# Interface edits in a minibinder against a pyrroline-5-carboxylate reductase domain protein

A phenylalanine on a target loop was the most distinctive residue of this site, with side chains from two binder helices gathered around it. The target was a bacterial protein containing a pyrroline-5-carboxylate reductase catalytic N-terminal domain, and the binder was a helical minibinder of 76 residues. All structures and binding outcomes described here were predicted by computation, not measured.

Target sequence: MTSISIIGRGKMGSAIANIAELAETHVQIVNRSATPSKDHPNATYSVLGDDLTGELVVFAIPYGAYSSVLEHYRNRLGGKVVIDISNPIDFTTYEQPQALLGSSTALELAKQLPADVGVLKAFNVNLADTLITRTNGTTATTVLFAGDHAEGKIALAGLLQAAGLRAIDAGPLQRSRQLEAIGFLQMVLASSGKTHFESGFTLLP

Starting binder sequence: GLSEDEILDRVAALYEEADPDFVEEVLAQALKAAGVDADSDDLDDWLEDFESYPPETRKAILDFLSAFLENYERRR

Predicted complex (target, then binder):
């Protein structure tokens, strides 16, 4: 049985916790405070810096917070699979951040971690509301993911499928560049009022 | 320009109107612009930290947010 640690307690973190609970996976929620939430009464609550118990570790925080999390955990993630959900946008230009040109947050994260730590990109194309309802429009929510860690991808796909979502392996971690482009475009369209924040791109059957 | 209270009120309203991950990323970038790394995804934590920063740090954050809000409203 896969276990999961979720760093963050915002709407995305809570949606992923619900998905894990539906898949009967134990959830550790890690934040600046260990105050329990009534939304996840059976989760374990821990403070940043406490040991991570999950085999999968979701960074359910903004990309700008990754350095703070890595101060605690960079050398304490051995044998685990980190899941990057971020969608960085340079909000002064509304372009991809200059430092990420030709790369991705997931690729840059992988460079900062020891070789025995897996990295997946996932959930970044999903708006939180579609993960909560597990539907996008009239179809089941699809989670696209990418990574080079085969066992981590199998574990994530199994968790998603047990929760009733579609799980599609988009390929090696290099595909995170394309996943981030999709997430970026989705957010720019929503933020400009051309689409709505409550639904986004999906794959039709 | 917007006052500090107006900027913070507009950001809080965005949590109701936009995807929370969008707004959380904006807030993290505002801190980064002021030389501070975010360590939470919670608006209440962000506001508490903001109140604790020196005036020059608070100004840098507010300058970022003011510019973001003007651009965001113009683009809609």
């Amino acid at each position: 049985m896969t276990s999961i640690s979720i760093i963050g307690r915002g709407k995305m973190g809570s949606a992923i916790a619900n998905i894990a609970e539906l898949a009967e996976t134990h959830v550790q929620i890690v934040n600046r405070s260990a105050t329990p939430s009534k939304d996840h009464p059976n989760a374990t609550y821990s403070v940043l810096g406490d040991d991570l118990t999950g085999e999968l570790v979701v960074f359910a925080i903004p990309y700008g917070a990754y350095s703070s999390v890595l101060e605690h955990y960079r050398n304490r993630l051995g044998g685990k699979v980190v899941i990057d959900i971020s969608n960085p946008i340079d909000f002064t230009t509304y372009e991809q951040p200059q430092a990420l040109l030709g790369s991705s947050t997931a690729l840059e994260l992988a460079k900062q971690l020891p070789a025995d730590v897996g990295v997946l990109k996932a959930f970044n194309v999903n708006l939180a509301d579609t993960l909560i309802t597990r539907t996008n429009g009239t179809t089941a929510t699809t989670v696209l993911f990418a990574g080079d860690h085969a066992e981590g991808k199998i574990a994530l796909a199994g968790l998603l499928q047990a929760a009733g979502l579609r799980a599609i392996d988009a390929g090696p971690l290099q595909r995170s560049r394309q996943l981030e482009a999709i997430g970026f475009l989705q957010m720019v369209l929503a933020s400009s009022g051309k689409t709505h924040f409550e639904s986004g791109f999906t794959l039709l059957p | 320009g917007l006052s500090e209270d107006e900027i913070l009120d507009r950001v809080a309203a965005l949590y109701e109107e936009a995807d929370p991950d969008f707004v959380e990323e904006v807030l993290a970038q505002a801190l980064k612009a002021a030389g501070v790394d975010a360590d939470s995804d919670d608006l209440d934590d962000w506001l508490e930290d903001f109140e604790s920063y020196p005036p020059e740090t608070r100004k840098a954050i507010l300058d970022f947010l003011s510019a973001f809000l003007e651009n965001y409203e113009r683009r809609r």

In the starting model, binder F22, E25, V26, Q29 and F68 surrounded that phenylalanine, target F91. Binder D39 and D49 formed salt bridges with target R32. A script chose the edits, all in the binder, and applied each trial to the running best.

## Trial 1: A18G and F22A

Binder A18, in helix 1, rested on target F197, while binder F22, in helix 2, lay among target F91, M187, S191 and F197. With both shortened, the design ranked far worse and could not be placed reliably on the target. Losing the aromatic ring probably emptied a hydrophobic patch, although glycine may also have loosened helix 1.

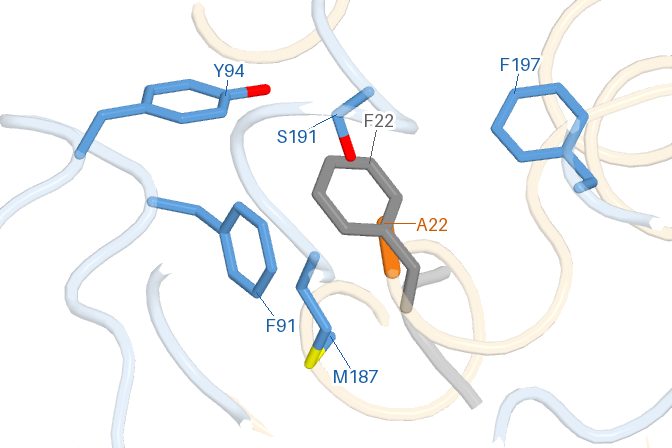
F22A with target F91, M187, S191 and F197, showing the old side chain in gray, the new one in orange and target residues in blue. These views use one predicted model apiece and draw its polar contacts as dashes; the description keeps to bonds found in a majority of the models.

## Trial 2: E17D and F64Y

Binder E17, in helix 1, grazed target F197, and binder F64, in helix 4, only just reached target F91 and T92. The edits were predicted to be harmless but were not adopted. Both new side chains stayed at the margin, which probably explained their tolerance.

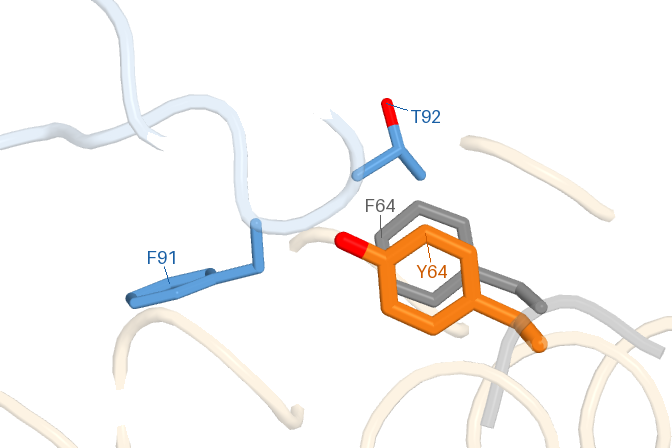
F64Y beside target F91 and T92.

## Trial 3: A18L

This edit enlarged the alanine lying against target F197. The design ranked about level with the running best and was not kept. Leucine held the same contact, but binder F22 lost target F197, and binder R76 lost its hydrogen bonds to the backbone of target A190 and S191. These losses may have offset any benefit from added hydrophobic surface.

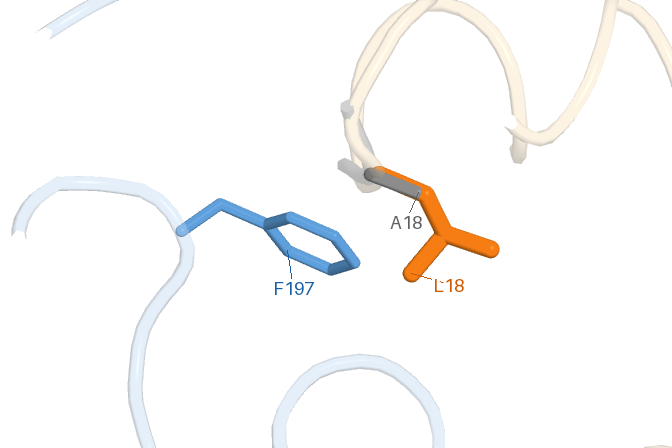
A18L beside target F197.

## Trial 4: E24D and E25P

In helix 2, binder E24 brushed target G10 and P62, while binder E25 pressed against target P62 and F91 and hydrogen-bonded to the backbone of target Y63. The variant was far inferior by the score. No dependable bound arrangement emerged. Proline lacks the amide hydrogen that a helix needs, so distortion of helix 2 was a likely cause, though the edits were not separated.

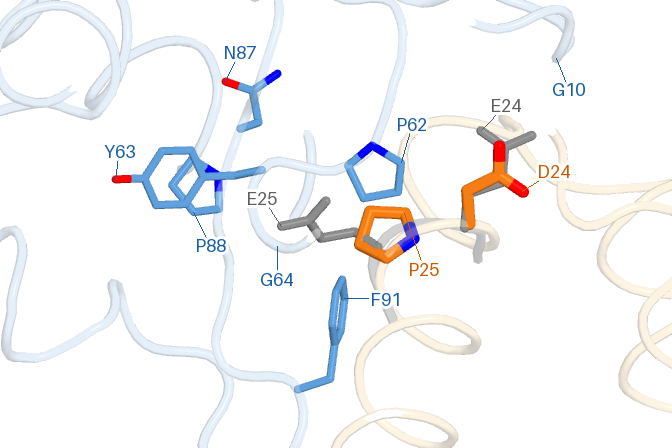
E25P and E24D with target G10, P62, Y63 and F91.

## Trial 5: D45A and Y72W

Binder D45, in helix 3, lay against target R32, and binder Y72, in helix 4, against target S191. Together the edits were predicted to be harmful. Tryptophan additionally reached target F197, but alanine hardly met target R32. Binder D19 lost target M187, and hydrogen bonds to target S68 and G10 disappeared. Either less negative charge near the arginine or the bulkier ring could have been responsible.

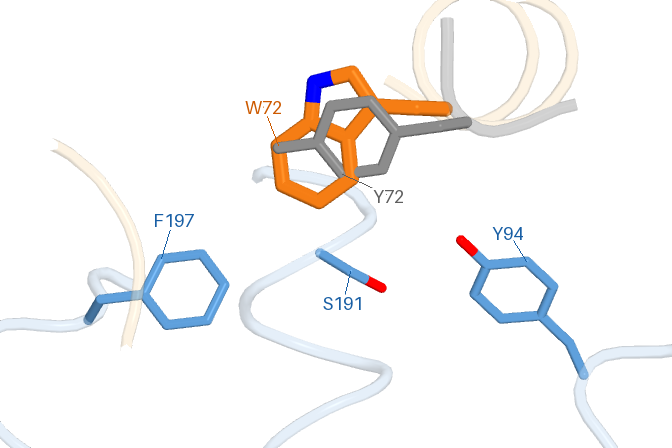
Y72W with target Y94, S191 and F197.

## Trial 6: D37E and S40A

In the loop after helix 2, binder D37 hydrogen-bonded to target S67, and binder S40 skimmed target N31, R32 and P62. The ranking was essentially unchanged, and the starting design remained the running best. Glutamate kept the hydrogen bond but came near the like charge of target E71, while alanine made no consistent contact. The loop also lost contacts with target S68, G10 and I61, at no evident cost.

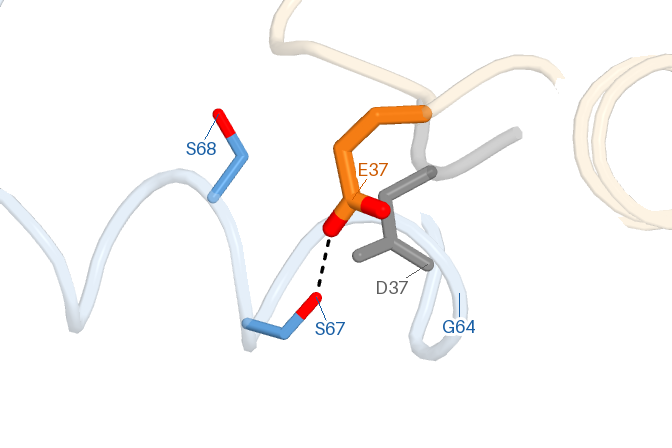
D37E with target G64, S67 and S68.

## Trial 7: A28V and N71R

Binder A28, in helix 2, sat on target P62, while binder N71, in helix 4, made only glancing contact with target F91, T92 and Y94. This design ranked better and became the running best, carrying both edits forward. Valine covered target P62 and G64, and arginine lay against target T92 and hydrogen-bonded to the backbone of target F91, although binder A38 lost target A65. Either larger side chain may have helped by closing a gap.

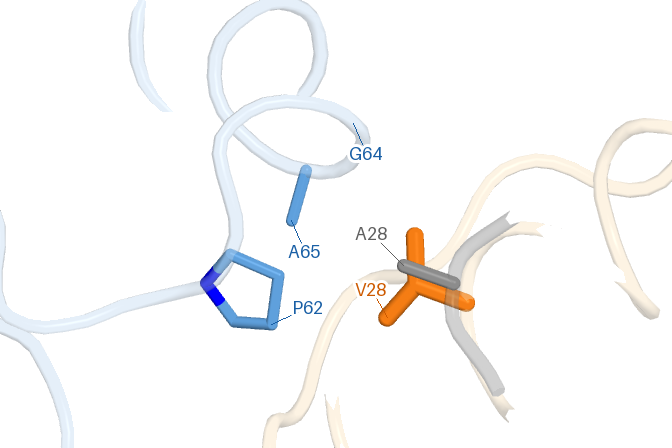
A28V with target P62, G64 and A65.

## Trial 8: E25R and V26L

Binder E25 contacted target P62, F91 and the Y63 backbone, and binder V26 leaned on target F91. The pair was predicted to be very harmful, and the binder's placement became uncertain. Larger side chains may have crowded the space around target F91, with the charge reversal another possible cause.

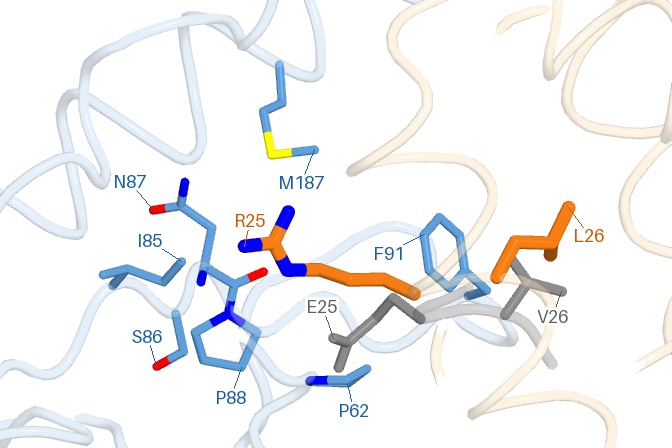
E25R and V26L with target P62, N87, F91 and M187.

## Trial 9: K32N

Binder K32, in helix 2, touched target G64 and hydrogen-bonded to its backbone. Asparagine was superior by the score, and the edit joined the running best. It made the same contacts, while binder A38 regained target A65. A shorter, neutral side chain may have supplied the hydrogen bond with less flexibility to restrain, but the contacts explained little of the gain.

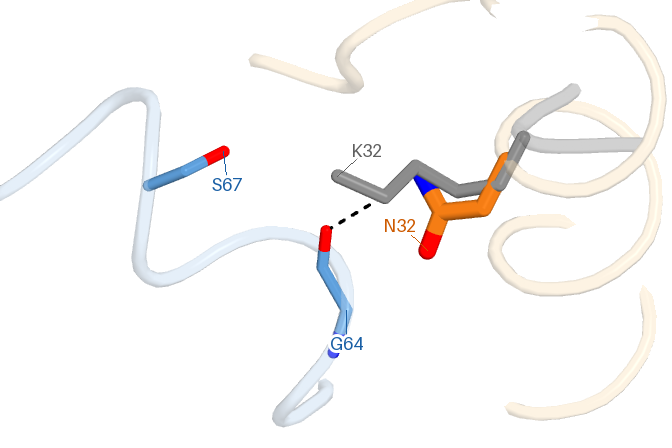
K32N beside target G64 and S67.

## Trial 10: F22A and Q29Y

Binder F22 occupied the patch formed by target F91, M187, S191 and F197. Binder Q29 lay against target F91 and hydrogen-bonded to the backbone of target I89 and F91. The variant ranked far worse, with no trustworthy model of the complex. This echoed the earlier trial containing F22A, but tyrosine was also unlikely to reproduce the hydrogen bonds of the glutamine amide, so either edit might have sufficed.

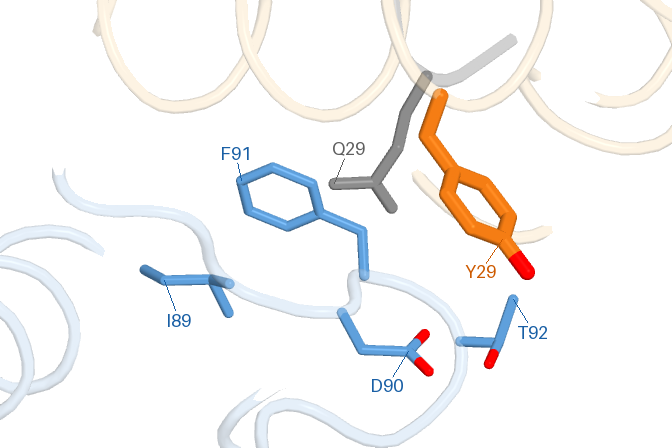
Q29Y, laid onto the earlier design's pose, with target I89, D90, F91 and T92.

## Trial 11: E25S and D37K

In the running best, binder E25 rested on target P62 and F91, and binder D37 only grazed target S67 and S68. The edits were predicted to be helpful, and both were carried forward. Serine kept the contact with target F91, and lysine formed a salt bridge with target E71. The new charge pair was a plausible reason, as was removing a carboxylate from between nonpolar rings, and the trial could not distinguish them.

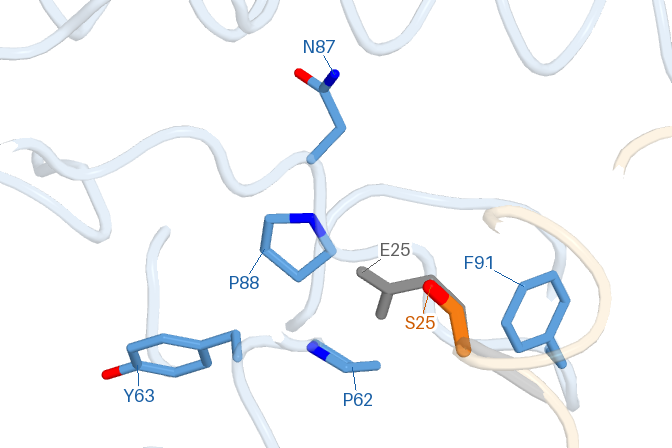
E25S with target P62, Y63 and F91.

## Trial 12: A13K and V28A

Binder A13, in helix 1, had no lasting contact with the target, whereas binder V28 now covered target P62, G64 and A65. The design ranked worse. Lysine also stayed off the target, and alanine no longer reached target A65. Elsewhere, binder D41 lost target I61, and binder D45 gained a salt bridge with target R32. Thinner packing at position 28 seemed the likelier cause, though an indirect effect of A13K remained possible.

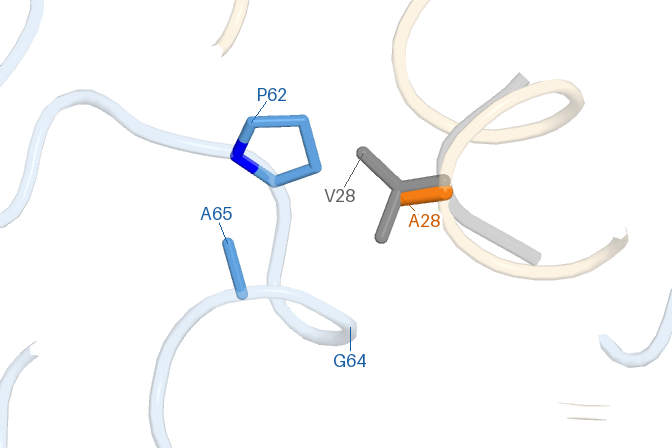
V28A with target P62, G64 and A65.

## Trial 13: V28Q

This edit alone replaced the valine over target P62, G64 and A65. Glutamine was far inferior by the score. It touched the same residues, but binder N32 lost its hold on target G64, and binder D21 lost a hydrogen bond to the target M12 backbone. Binder D19 gained contacts with target L127, A128 and M187. The long, polar side chain probably fitted this compact spot poorly and shifted helix 2.

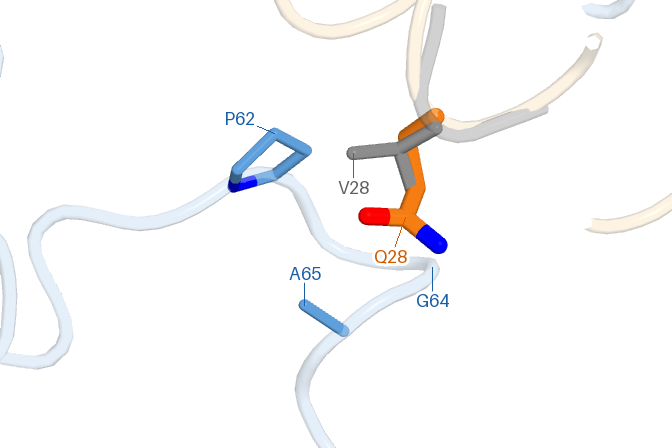
V28Q with target P62, G64 and A65.

## Trial 14: A18I and F64Y

Binder A18 touched target F197, and binder F64 lay at the fringe of target F91 and T92. The variant was comparable by the score and was not retained. Isoleucine stayed on target F197, and tyrosine settled against target T92. Both positions apparently had room for extra bulk without needing it.

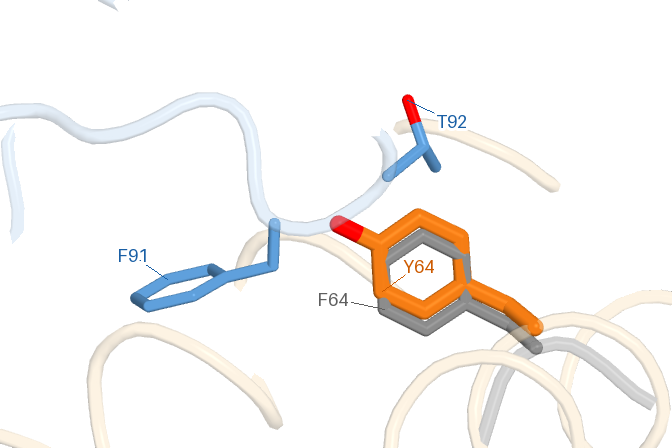
F64Y beside target F91 and T92.

## Trial 15: P20L and D49N

Binder P20, at the start of helix 2, met target K11, and binder D49, in helix 3, formed a salt bridge with target R32. The combination was predicted to be very harmful. Leucine also reached target G10, while asparagine kept only a hydrogen bond to target R32. Among other shifts, binder D41 lost target G8 and R9, and binder N32 no longer packed against target G64. Losing either the charge pair or a rigid helix-starting proline could have unsettled this region.

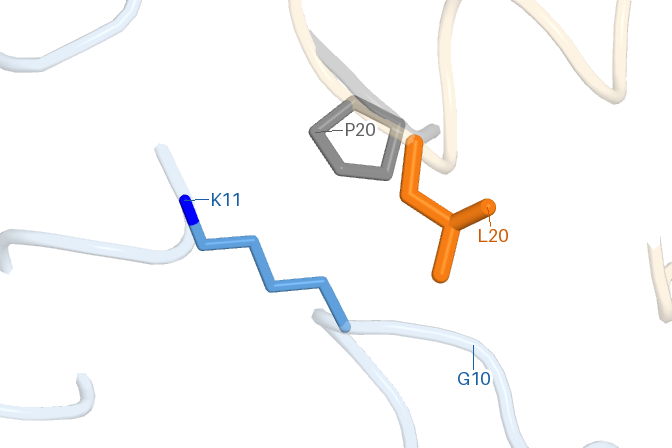
P20L beside target G10 and K11.

## Trial 16: D19K and D45P

Binder D19, in the loop before helix 2, touched target F197, and binder D45 lay against target R32. The design ranked far worse. Lysine added contact with target L127, proline scarcely reached target R32, and binder D21 lost its hydrogen bond to target M12. Aspartate often caps the start of a helix, so D19K may have weakened helix 2, while D45P removed a charge near the arginine and may have strained helix 3.

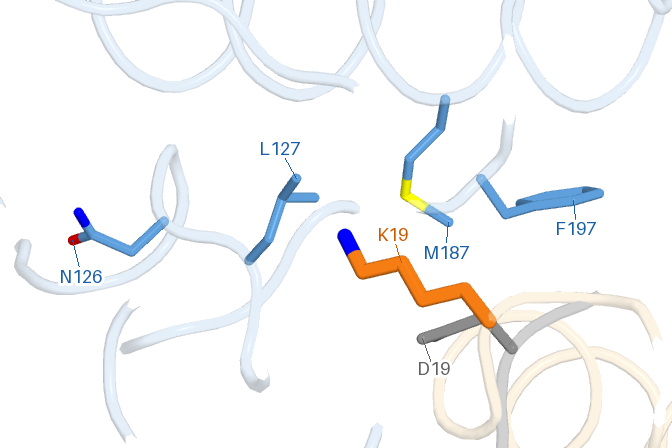
D19K with target N126, L127, M187 and F197.

## Trial 17: A18Q and E24D

Binder A18 sat on target F197, and binder E24 lightly touched target G10 and P62. These edits were predicted to be harmless, and the running best stood. Glutamine added a hydrogen bond to the target S191 backbone, while aspartate stayed peripheral. Gains at target K11 and R32 may have been balanced by the packing that binder F22, Y72 and R76 lost at target F197, S191 and S192, respectively. The tolerance of E24D here pointed toward proline as the problem in trial 4.

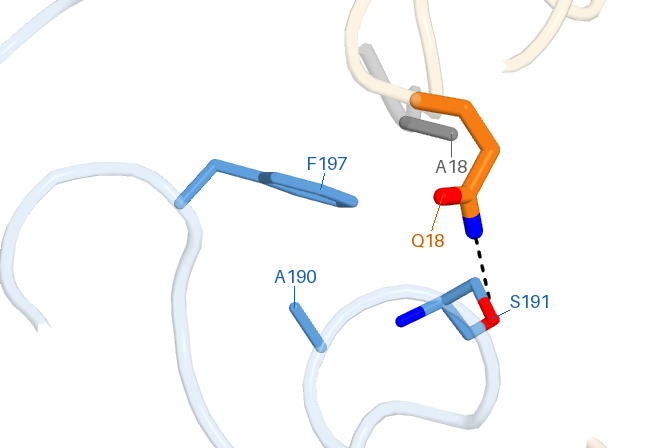
A18Q with target A190, S191 and F197.

## Trial 18: D41V

Binder D41, in the loop before helix 3, nestled against target G8 and I61 and hydrogen-bonded to the backbone of target R9 and G10. Valine ranked worse and was not kept. It touched target P62 instead, and binder D39 lost its salt bridge with target R32. The backbone amides of a glycine-rich loop suit a carboxylate, and valine's inability to accept their hydrogen bonds probably explained the decline.

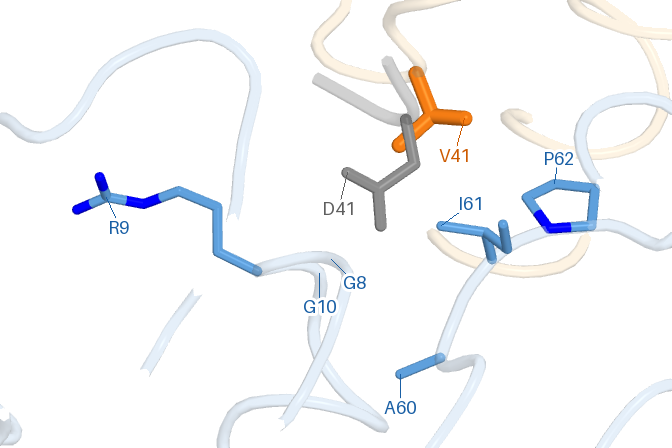
D41V with target G8, R9, G10, I61 and P62.

## The final design

The best design overall came from trial 11 and carried E25S, A28V, K32N, D37K and N71R. It ranked far better than the start, and its interface was predicted with confidence.

Final binder sequence: GLSEDEILDRVAALYEEADPDFVESVLVQALNAAGVKADSDDLDDWLEDFESYPPETRKAILDFLSAFLERYERRR

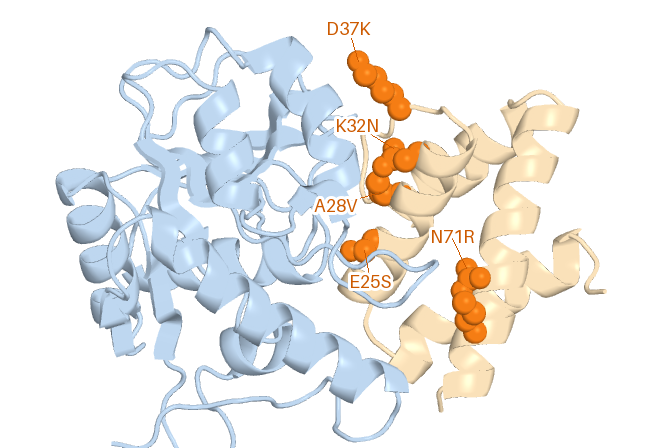
The final complex, with the target in pale blue, the binder in pale orange and side chains that differ from the start as orange spheres.

## What the predictions favored

The predictions favored an intact helix 2 with hydrophobic packing around target F91, supplied by binder F22 and V26 and joined by F68 from helix 4. Binder position 28 suited a compact, nonpolar valine over target P62, G64 and A65. Around this core, polar side chains engaged the target backbone. Single edits supported asparagine over lysine at binder position 32 and aspartate over valine at 41, whereas support for Q29, R71 and the small serine at 25 came only from paired edits.

The favored charges were complementary, with binder K37 facing target E71 and binder D39, D45 and D49 around target R32, although no trial isolated these interactions. Binder positions 17, 24 and 64 tolerated conservative changes, and position 18 accepted larger residues, all without predicted gain.

The predictions argued most directly against glutamine at binder position 28 and valine at 41. With the uncertainty of paired edits, they also disfavored removing the F22 ring, putting proline at 25, enlarging 25 and 26 together, replacing D19 or P20 at the start of helix 2, and stripping acidic side chains from around target R32.